# Side-chain replacements in an antibody Fv against a KOW domain-containing protein

The target is a KOW domain-containing protein from Streptomyces.

Target sequence: MSKNPGAAEPDHVPHTQEIGELRAGQRVTVTGKDTRGYSVTRTGRILAAPRKVMAQDWGKRVKRWRLHVSDEPDAMPAHSNSVATPLNATAELLPDA

Starting Fv, with VH and VL each numbered sequentially: VH: QVQLVQSGAEVKKPGSSVKVSCKASGGSISTSQISWVRQAPGQGLEWMGWIVAKPDLPNYAQKFQGRVIITADESSNTAYMELNSLKSEDTAVYYCAKNLIVKDPSGELRITGAFDIWGQGTMVTVSS VL: DIVLTQTPLSLPVSLGDQASISCRSSQSLLYSNGNNFLHWYLQKPGQSPKLLIYKASNRFSGVPDRFSGSGSGTDFTLKISRVEAEDLGVYFCSQYRVGMPYTFGAGTKLELK

Structure prediction before any mutation:
Amino acid sequence: MSKNPGAAEPDHVPHTQEIGELRAGQRVTVTGKDTRGYSVTRTGRILAAPRKVMAQDWGKRVKRWRLHVSDEPDAMPAHSNSVATPLNATAELLPDA
Amino acid sequence: QVQLVQSGAEVKKPGSSVKVSCKASGGSISTSQISWVRQAPGQGLEWMGWIVAKPDLPNYAQKFQGRVIITADESSNTAYMELNSLKSEDTAVYYCAKNLIVKDPSGELRITGAFDIWGQGTMVTVSS
Amino acid sequence: DIVLTQTPLSLPVSLGDQASISCRSSQSLLYSNGNNFLHWYLQKPGQSPKLLIYKASNRFSGVPDRFSGSGSGTDFTLKISRVEAEDLGVYFCSQYRVGMPYTFGAGTKLELK
Repeated sequence: MSKNPGAAEPDHVPHTQEIGELRAGQRVTVTGKDTRGYSVTRTGRILAAPRKVMAQDWGKRVKRWRLHVSDEPDAMPAHSNSVATPLNATAELLPDA
Repeated sequence: QVQLVQSGAEVKKPGSSVKVSCKASGGSISTSQISWVRQAPGQGLEWMGWIVAKPDLPNYAQKFQGRVIITADESSNTAYMELNSLKSEDTAVYYCAKNLIVKDPSGELRITGAFDIWGQGTMVTVSS
Repeated sequence: DIVLTQTPLSLPVSLGDQASISCRSSQSLLYSNGNNFLHWYLQKPGQSPKLLIYKASNRFSGVPDRFSGSGSGTDFTLKISRVEAEDLGVYFCSQYRVGMPYTFGAGTKLELK
């Protein structure tokens, strides 16, 4: 556990990664839409590799990434942990909790 | 009540692939998480990955990422595990196992993390 | 990965003895929902593992009440109050947290003296 001696650094840039490069088990913060179309930010582990889905956006069919994110120890992929993002979106990578 | 029946033993050469099937009866795989766990002779248990059949989402142990493909076919109620680029250290009994799943008060499925039903195992021997 | 350390690795007993098996986790298995995600299995020779205890202390359906699990956080114990011949075999603990791999203890062989 190397220690920066606590000296102040300039504001750190969050580590980010494109959604399509994420793998199950990585901890992230990601913003997108829930299954009802409302904006949601989810923090936790990716439950399975993101997959492409077709979604409706104001009458248009668009491709999105769908992923499932949770830090709850007993979650299965479900509406309650789903988030859909644009294909060019990124997520903030977090350290293991 | 639920039973998992696996395909028969296989003898393979190094560099080849194997695909083991795991057919469920007495229950649907679409509401289950199926894991694959292997056990080399005289050794402990090693988790390889799982799949949730609906919506068809696999998750692989990092050690096997890139070599293992886990799939499910809801119409045949069968899960599959394919392991590629076989090596002698892949000689093992391969089990499929079902997570014990409960519903919470809101009706959402929750994984207990325990494997309540195991297949009978499939011996895969890798030798030249 | 979470490492599970079982002790002892071999436990010789006489029928009717009490047996006690320990599983220690490298990280706490007590999660925010108040449950310990630690499970116990028995594997008899030539057979698949069978679930005994899930979430530290819950006996699975059909498991005799001579089996009990206890512990929390990092230290867990499986007890058999009166060993019967059908209880002989290898006992494994396991753990799982969503988003991390399943891991297993190395096993404890319960065998006759």

Every structure and outcome here comes from computational prediction, and none from a measurement.

## The VH loops and CDR-L1

What happens when VH Asn59→Tyr and VH Glu108→Arg enter the starting design?

Prediction: The pair is computed to be unfavorable, so the starting design remains the incumbent, the best so far. VH Asn59 only grazes target Ala24 and Leu47, as VH Glu108 does target Ser80. The variant cannot be placed reliably, and such faint contacts do not reveal whether added bulk or reversed charge is responsible.

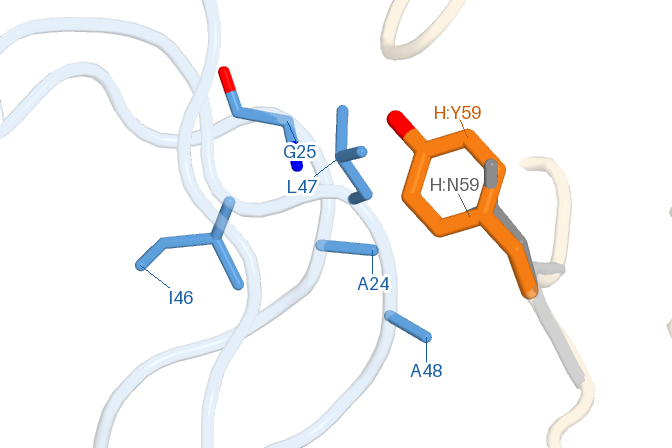
VH Asn59→Tyr, overlaid on the earlier pose near target Ala24, Leu47 and Ala48, with the old side chain gray, the new one orange and target residues blue. Here and below, any dashes link polar atoms that lie close in one sampled model; the text counts only contacts that most of the models share.

How does a variant with VH Gln33→Glu and VH Ile111→Val fare?

Prediction: Predicted binding is greatly reduced. In the incumbent, VH Ile111 lies against target Met76 and shares a backbone hydrogen bond with target Asp74, while VH Gln33 just reaches that methionine. The variant has no dependable pose. Trimming a hydrophobic side chain and adding a nearby charge could each make a poorer setting for methionine.

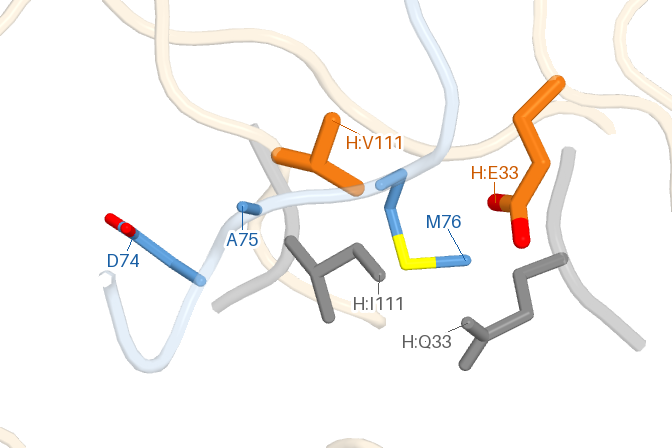
VH Ile111→Val and VH Gln33→Glu beside target Asp74, Ala75 and Met76.

What follows from VH Leu57→Phe with VH Asn59→Ile?

Prediction: These CDR-H2 replacements reduce predicted binding. VH Leu57 touches both Ala48 and Pro77 of the target, whereas phenylalanine meets target Ala49 instead. VH Ile59 makes firmer contact with target Ala24, which may not repay the loss of a bridge between two target loops.

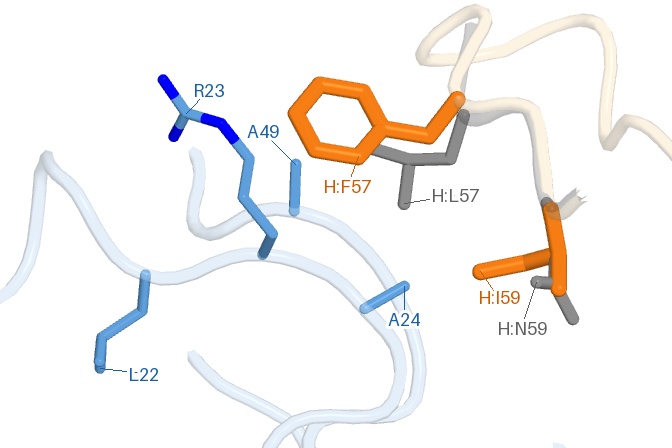
VH Leu57→Phe and VH Asn59→Ile near target Ala24 and Ala49, with the old binder overlaid on the new pose.

Do VH Ile101→Leu and VL Tyr31→Phe make a difference?

Prediction: Predicted binding is essentially unchanged, and the incumbent stays. VH residue 101 still meets target Met76, and the VL ring still rests on target Pro73, suggesting that its hydroxyl is dispensable. Elsewhere, VH Trp50 gains contact with target Ala48 and VL Gly99 a backbone hydrogen bond with target Gly25, without net benefit.

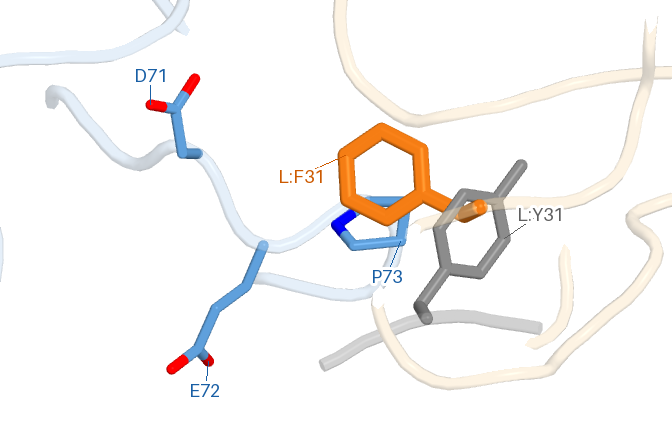
VL Tyr31→Phe beside target Asp71, Glu72 and Pro73.

What is the effect of VH Glu108→Thr together with VL Phe37→Val?

Prediction: The combination is computed to be unfavorable. VL Phe37 covers target Pro73 and Asp74, while VH Glu108 is peripheral, near target Ser80. Valine may be too short to stand in for the ring, but the variant's pose is uncertain and neither replacement is isolated.

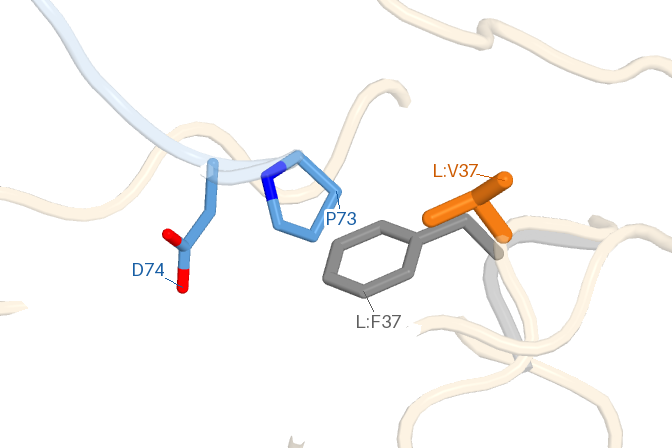
VL Phe37→Val, overlaid on the earlier pose beside target Pro73 and Asp74.

How does VH Ile101→Phe fare alone?

Prediction: Predicted binding is reduced. Both side chains contact target Met76, so the contacts do not explain the result. Since leucine is tolerated in the earlier pair, an aromatic ring may simply be too bulky here.

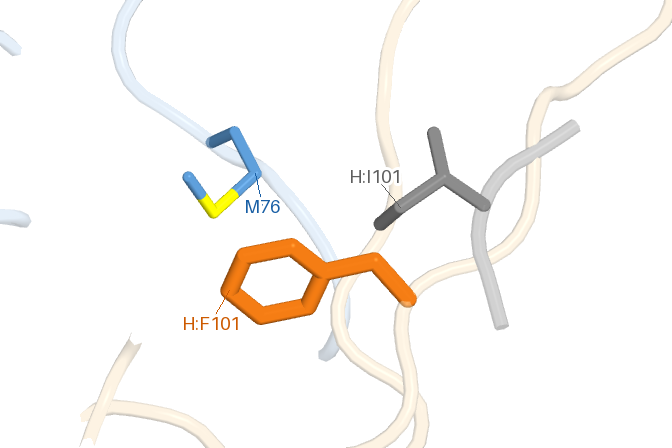
VH Ile101→Phe beside target Met76.

## CDR-L3 and the loops around it

What does VL Gly99→Tyr do?

Prediction: This replacement is computed to be unfavorable. Glycine only brushes target Gly25. Tyrosine spreads over target Ala24, Gly25, Arg45 and Leu47 and hydrogen-bonds to that leucine's backbone, while VL Arg97 is no longer near the like charge of target Arg45. These changes look helpful, but the pose shifts, suggesting that making room for the ring compromises the overall fit.

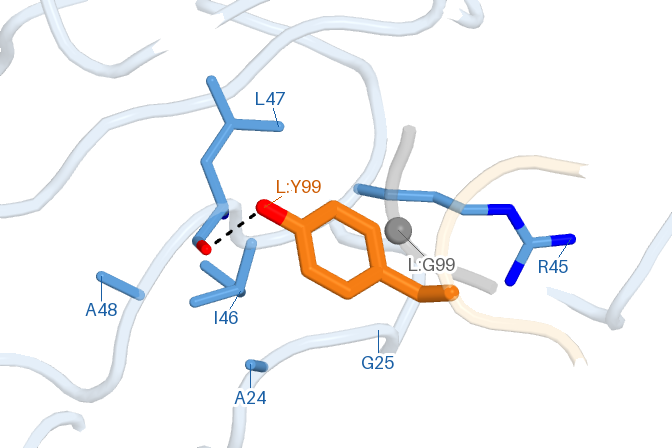
VL Gly99→Tyr among target Ala24, Gly25, Arg45 and Leu47.

What comes of pairing VH Ile111→Leu with VL Phe37→Met?

Prediction: Predicted binding is improved, and both replacements enter the incumbent. VH Leu111 keeps the backbone hydrogen bond with target Asp74 and extends its packing from target Met76 to Asp74 and Ala75. VL Met37 gives up most of the old ring's contact, scarcely reaching target Pro73.

Elsewhere, backbone hydrogen bonds link VH Pro55 to target Arg51 and VL Gly99 to target Gly25, and VL Arg97 settles against target Pro73. Leucine branches farther from the backbone than isoleucine and may follow this target loop better, though the credit belongs to the pair.

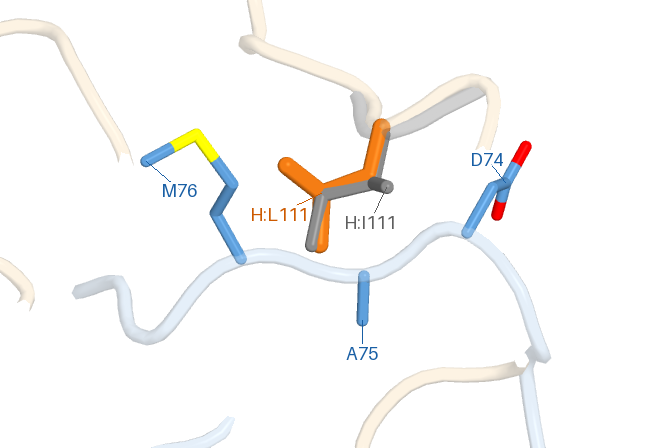
VH Ile111→Leu beside target Asp74, Ala75 and Met76.

How does the incumbent respond to VL Val98→Trp?

Prediction: Predicted binding is sharply reduced. Valine sits among target Leu47, Pro73 and Ala75, with its backbone hydrogen-bonded to that of the proline. No reliable pose emerges for tryptophan, which is probably too large for this space.

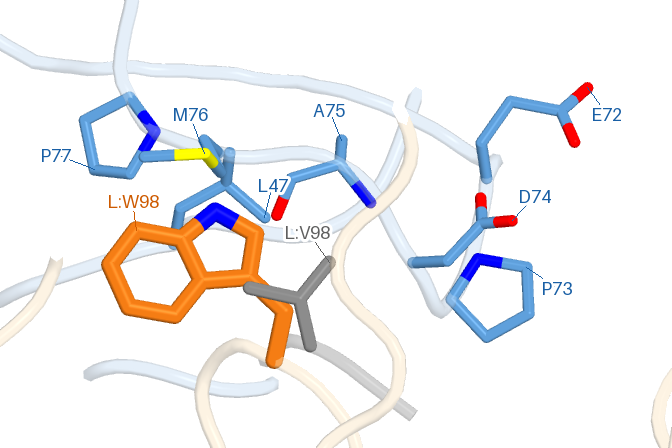
VL Val98→Trp near target Leu47, Pro73 and Ala75.

And how does it respond to VL Val98→Ser?

Prediction: Serine is computed to be strongly favorable and joins the incumbent. It gives up packing against target Leu47 and Pro73, but keeps the backbone bond to the proline and the contact with target Ala75. It also adds a hydrogen bond to that alanine's backbone. A small hydroxyl side chain plausibly satisfies a polar group that valine can only cover. Meanwhile, VH Trp50 gains contact with target Ala48, and VL Met100 with target Gly25.

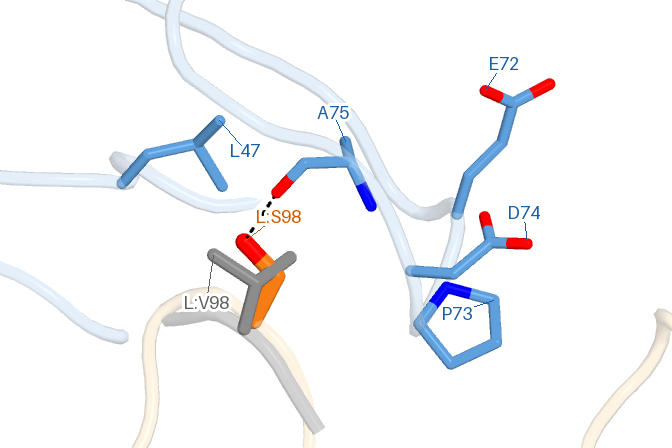
VL Val98→Ser near target Leu47, Pro73 and Ala75.

What results from VH Leu57→Ile plus VL Gly99→Thr?

Prediction: The result is a large reduction in predicted binding. VH Leu57 spans target Ala48, Arg51 and Pro77, whereas isoleucine merely skims target Ala49. VL Thr99 loses glycine's backbone bond with target Gly25. Packing by VH Asn59, VL Ser98 and VL Met100 also recedes, although VL Asn33 gains a hydrogen bond to target Asp74. Both new residues branch next to the backbone, and either could disturb the fit.

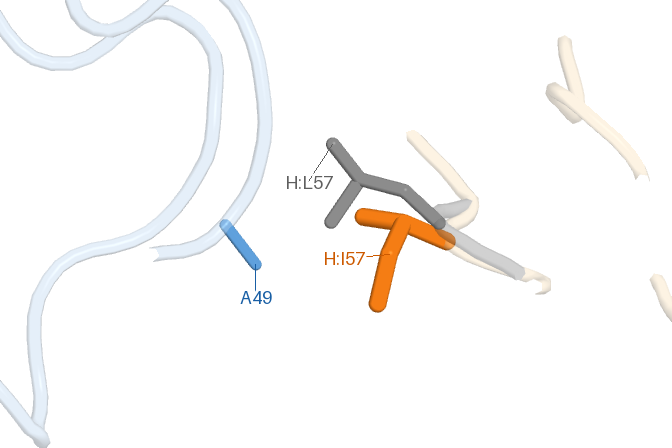
VH Leu57→Ile near target Ala49, with the old binder overlaid on the new pose.

Where do VH Trp50→Met and VL Met100→Ser lead?

Prediction: Together they are computed to be strongly unfavorable. In the incumbent, VH Trp50 contacts target Ala48, and VL Met100 lies along target Gly25 and Arg45. Shrinking both may remove useful nonpolar surface, but the variant gives no trustworthy pose to check this against.

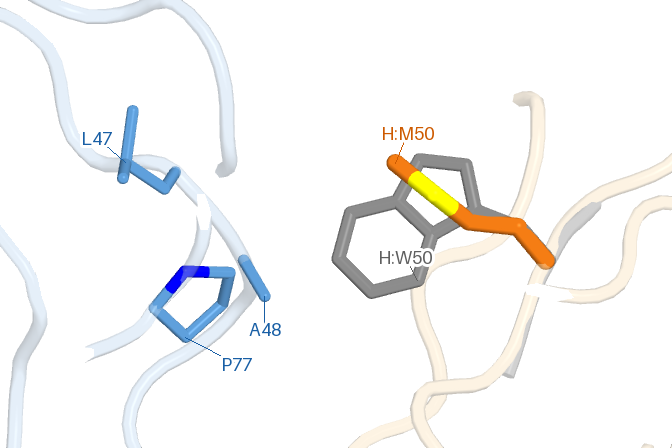
VH Trp50→Met, overlaid on the earlier pose near target Leu47, Ala48 and Pro77.

## The VH loops around target Met76 and Pro77

What happens with VH Pro55→Leu and VH Ile101→Thr?

Prediction: The pair is computed to be favorable and is carried forward. VH Pro55 only brushes target His68, while leucine rests on target Pro77 and bonds through its backbone to target Arg51. VH Asp56 gains a backbone hydrogen bond to the same arginine, and VH Leu57 reaches target His68.

VH Thr101 gives up target Met76 and has no steady partner. VH Trp50 also leaves target Ala48, and VH Leu111 stops packing against target Asp74. Removing proline's constraint may let CDR-H2 settle well enough to outweigh these losses, though neither replacement is tested alone.

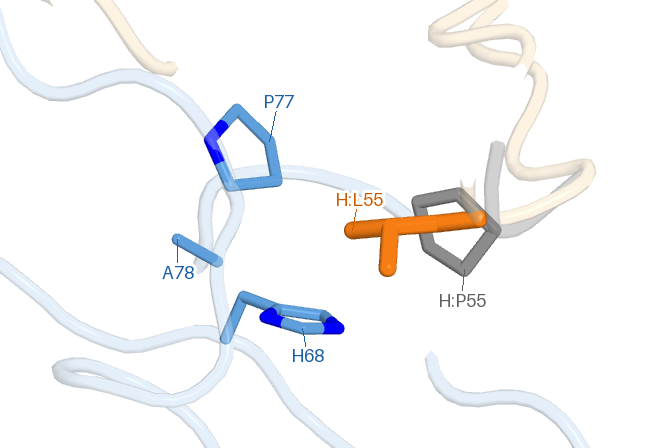
VH Pro55→Leu near target His68, Pro77 and Ala78.

How do VH Thr31→Phe and VH Leu55→His compare with this incumbent?

Prediction: They reduce predicted binding. VH residue 31 remains at the fringe of target Met76 despite its new ring. Histidine exchanges leucine's packing against target Pro77 for a hydrogen bond to its backbone, and VH Leu109 loses target Met76. The polar contact may be a poor trade for nonpolar ones here.

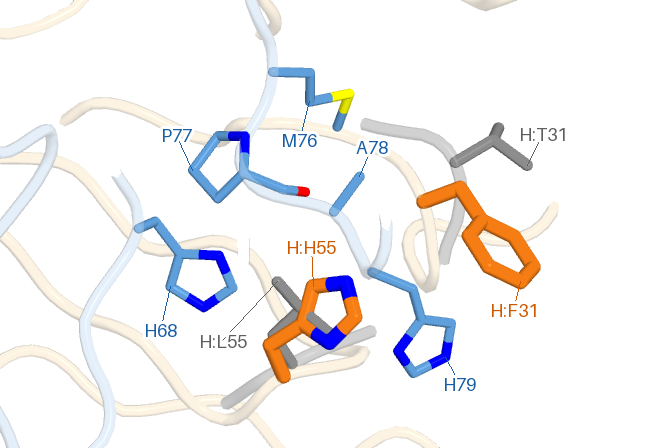
VH Leu55→His and VH Thr31→Phe near target His68, Met76 and Pro77.

## CDR-L3 at target Gly25, and VH at target Met76

What is the outcome of VH Leu111→Val with VL Gly99→Leu?

Prediction: This variant is computed to be highly unfavorable. VH Val111 still touches target Met76 but loses target Ala75 and the backbone bond with target Asp74. VL Leu99 contacts target Gly25, Arg45 and Leu47 but lacks glycine's backbone bond. VH packing around target Met76 and Pro77 also rearranges. The new side-chain contacts apparently cannot replace close backbone pairing.

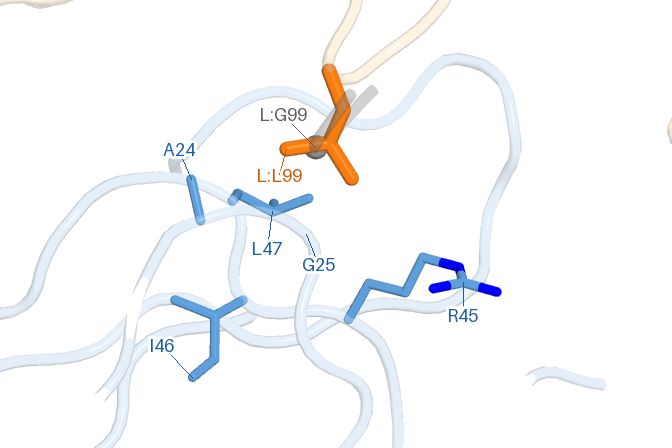
VL Gly99→Leu beside target Gly25, Arg45 and Leu47.

What about VH Ser32→Asp with VL Gly99→Val?

Prediction: Predicted binding is greatly reduced. VH residue 32 hardly reaches target Met76 in either form. VL Val99 contacts target Gly25, Arg45 and Leu47 without the backbone bond, while VH Leu57, Asn59 and Leu109 each lose packing. A side chain at VL 99 may wedge the partners apart, though the added charge could also contribute.

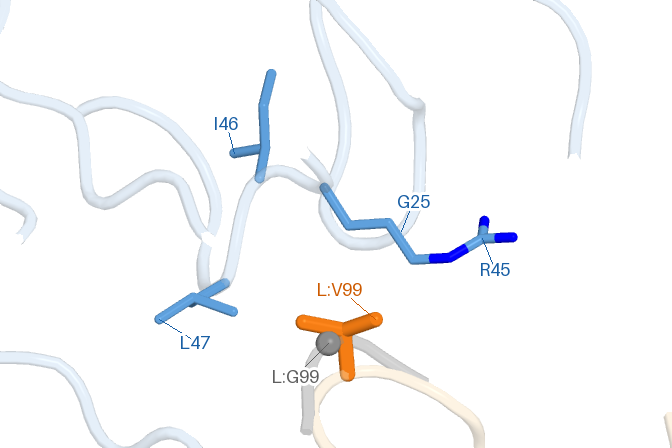
VL Gly99→Val beside target Gly25, Arg45 and Leu47.

How does VH Leu109→Phe combine with VL Gly99→Thr?

Prediction: The combination is computed to be strongly unfavorable. VH Phe109 keeps only a trace of leucine's contact with target Met76. VL Thr99 trades the backbone bond for packing against target Gly25, Arg45 and Leu47. Despite gains at VH Trp50 and VL Ser98, VH Arg110 loses its salt bridge with target Glu72, and VL Met100 leaves target Gly25. This fits a preference for glycine at VL 99 without ruling out a cost from the phenylalanine.

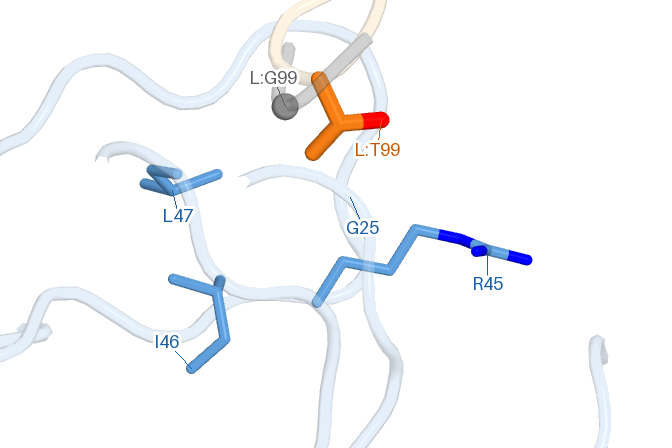
VL Gly99→Thr beside target Gly25, Arg45 and Leu47.

## The whole interface

The best design carries VH Pro55→Leu, Ile101→Thr and Ile111→Leu, with VL Phe37→Met and Val98→Ser. Its predicted binding is greatly improved over the start, and its interface is modelled with confidence.

Final sequence: VH: QVQLVQSGAEVKKPGSSVKVSCKASGGSISTSQISWVRQAPGQGLEWMGWIVAKLDLPNYAQKFQGRVIITADESSNTAYMELNSLKSEDTAVYYCAKNLTVKDPSGELRLTGAFDIWGQGTMVTVSS VL: DIVLTQTPLSLPVSLGDQASISCRSSQSLLYSNGNNMLHWYLQKPGQSPKLLIYKASNRFSGVPDRFSGSGSGTDFTLKISRVEAEDLGVYFCSQYRSGMPYTFGAGTKLELK

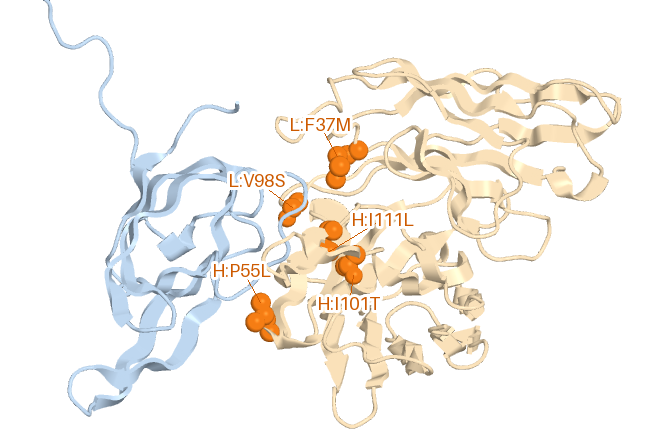
The final complex, with the target pale blue, the binder pale orange and side chains that differ from the start as orange spheres.

The predictions favor a binder that follows the target loop from Asp71 to Pro77 closely. Leucine at VH 111 pairs with the backbone of target Asp74 and joins VH Leu109 against target Met76, while the positive VH Arg110 meets target Glu72 and Asp74. An aromatic ring at VL 31 rests on target Pro73. The clearest single gain is a small hydrogen-bonding residue, serine, at VL 98.

On either side of that loop, the predictions favor leucines at VH 55 and 57 against target Pro77, with the CDR-H2 backbone bonded to target Arg51, and glycine at VL 99 against target Gly25. The VH preferences are less certain, because they rest on paired replacements or modelled contacts alone.

The predictions disfavor large rings at VL 98, VL 99 and VH 101, and every variant that gives VL 99 a side chain, even when it adds contacts. Paired variants also argue against valine at VH 111, isoleucine or phenylalanine at VH 57, and shrinking VH Trp50 and VL Met100 together. Extra packing is expected to help most when it leaves the backbone hydrogen bonds intact.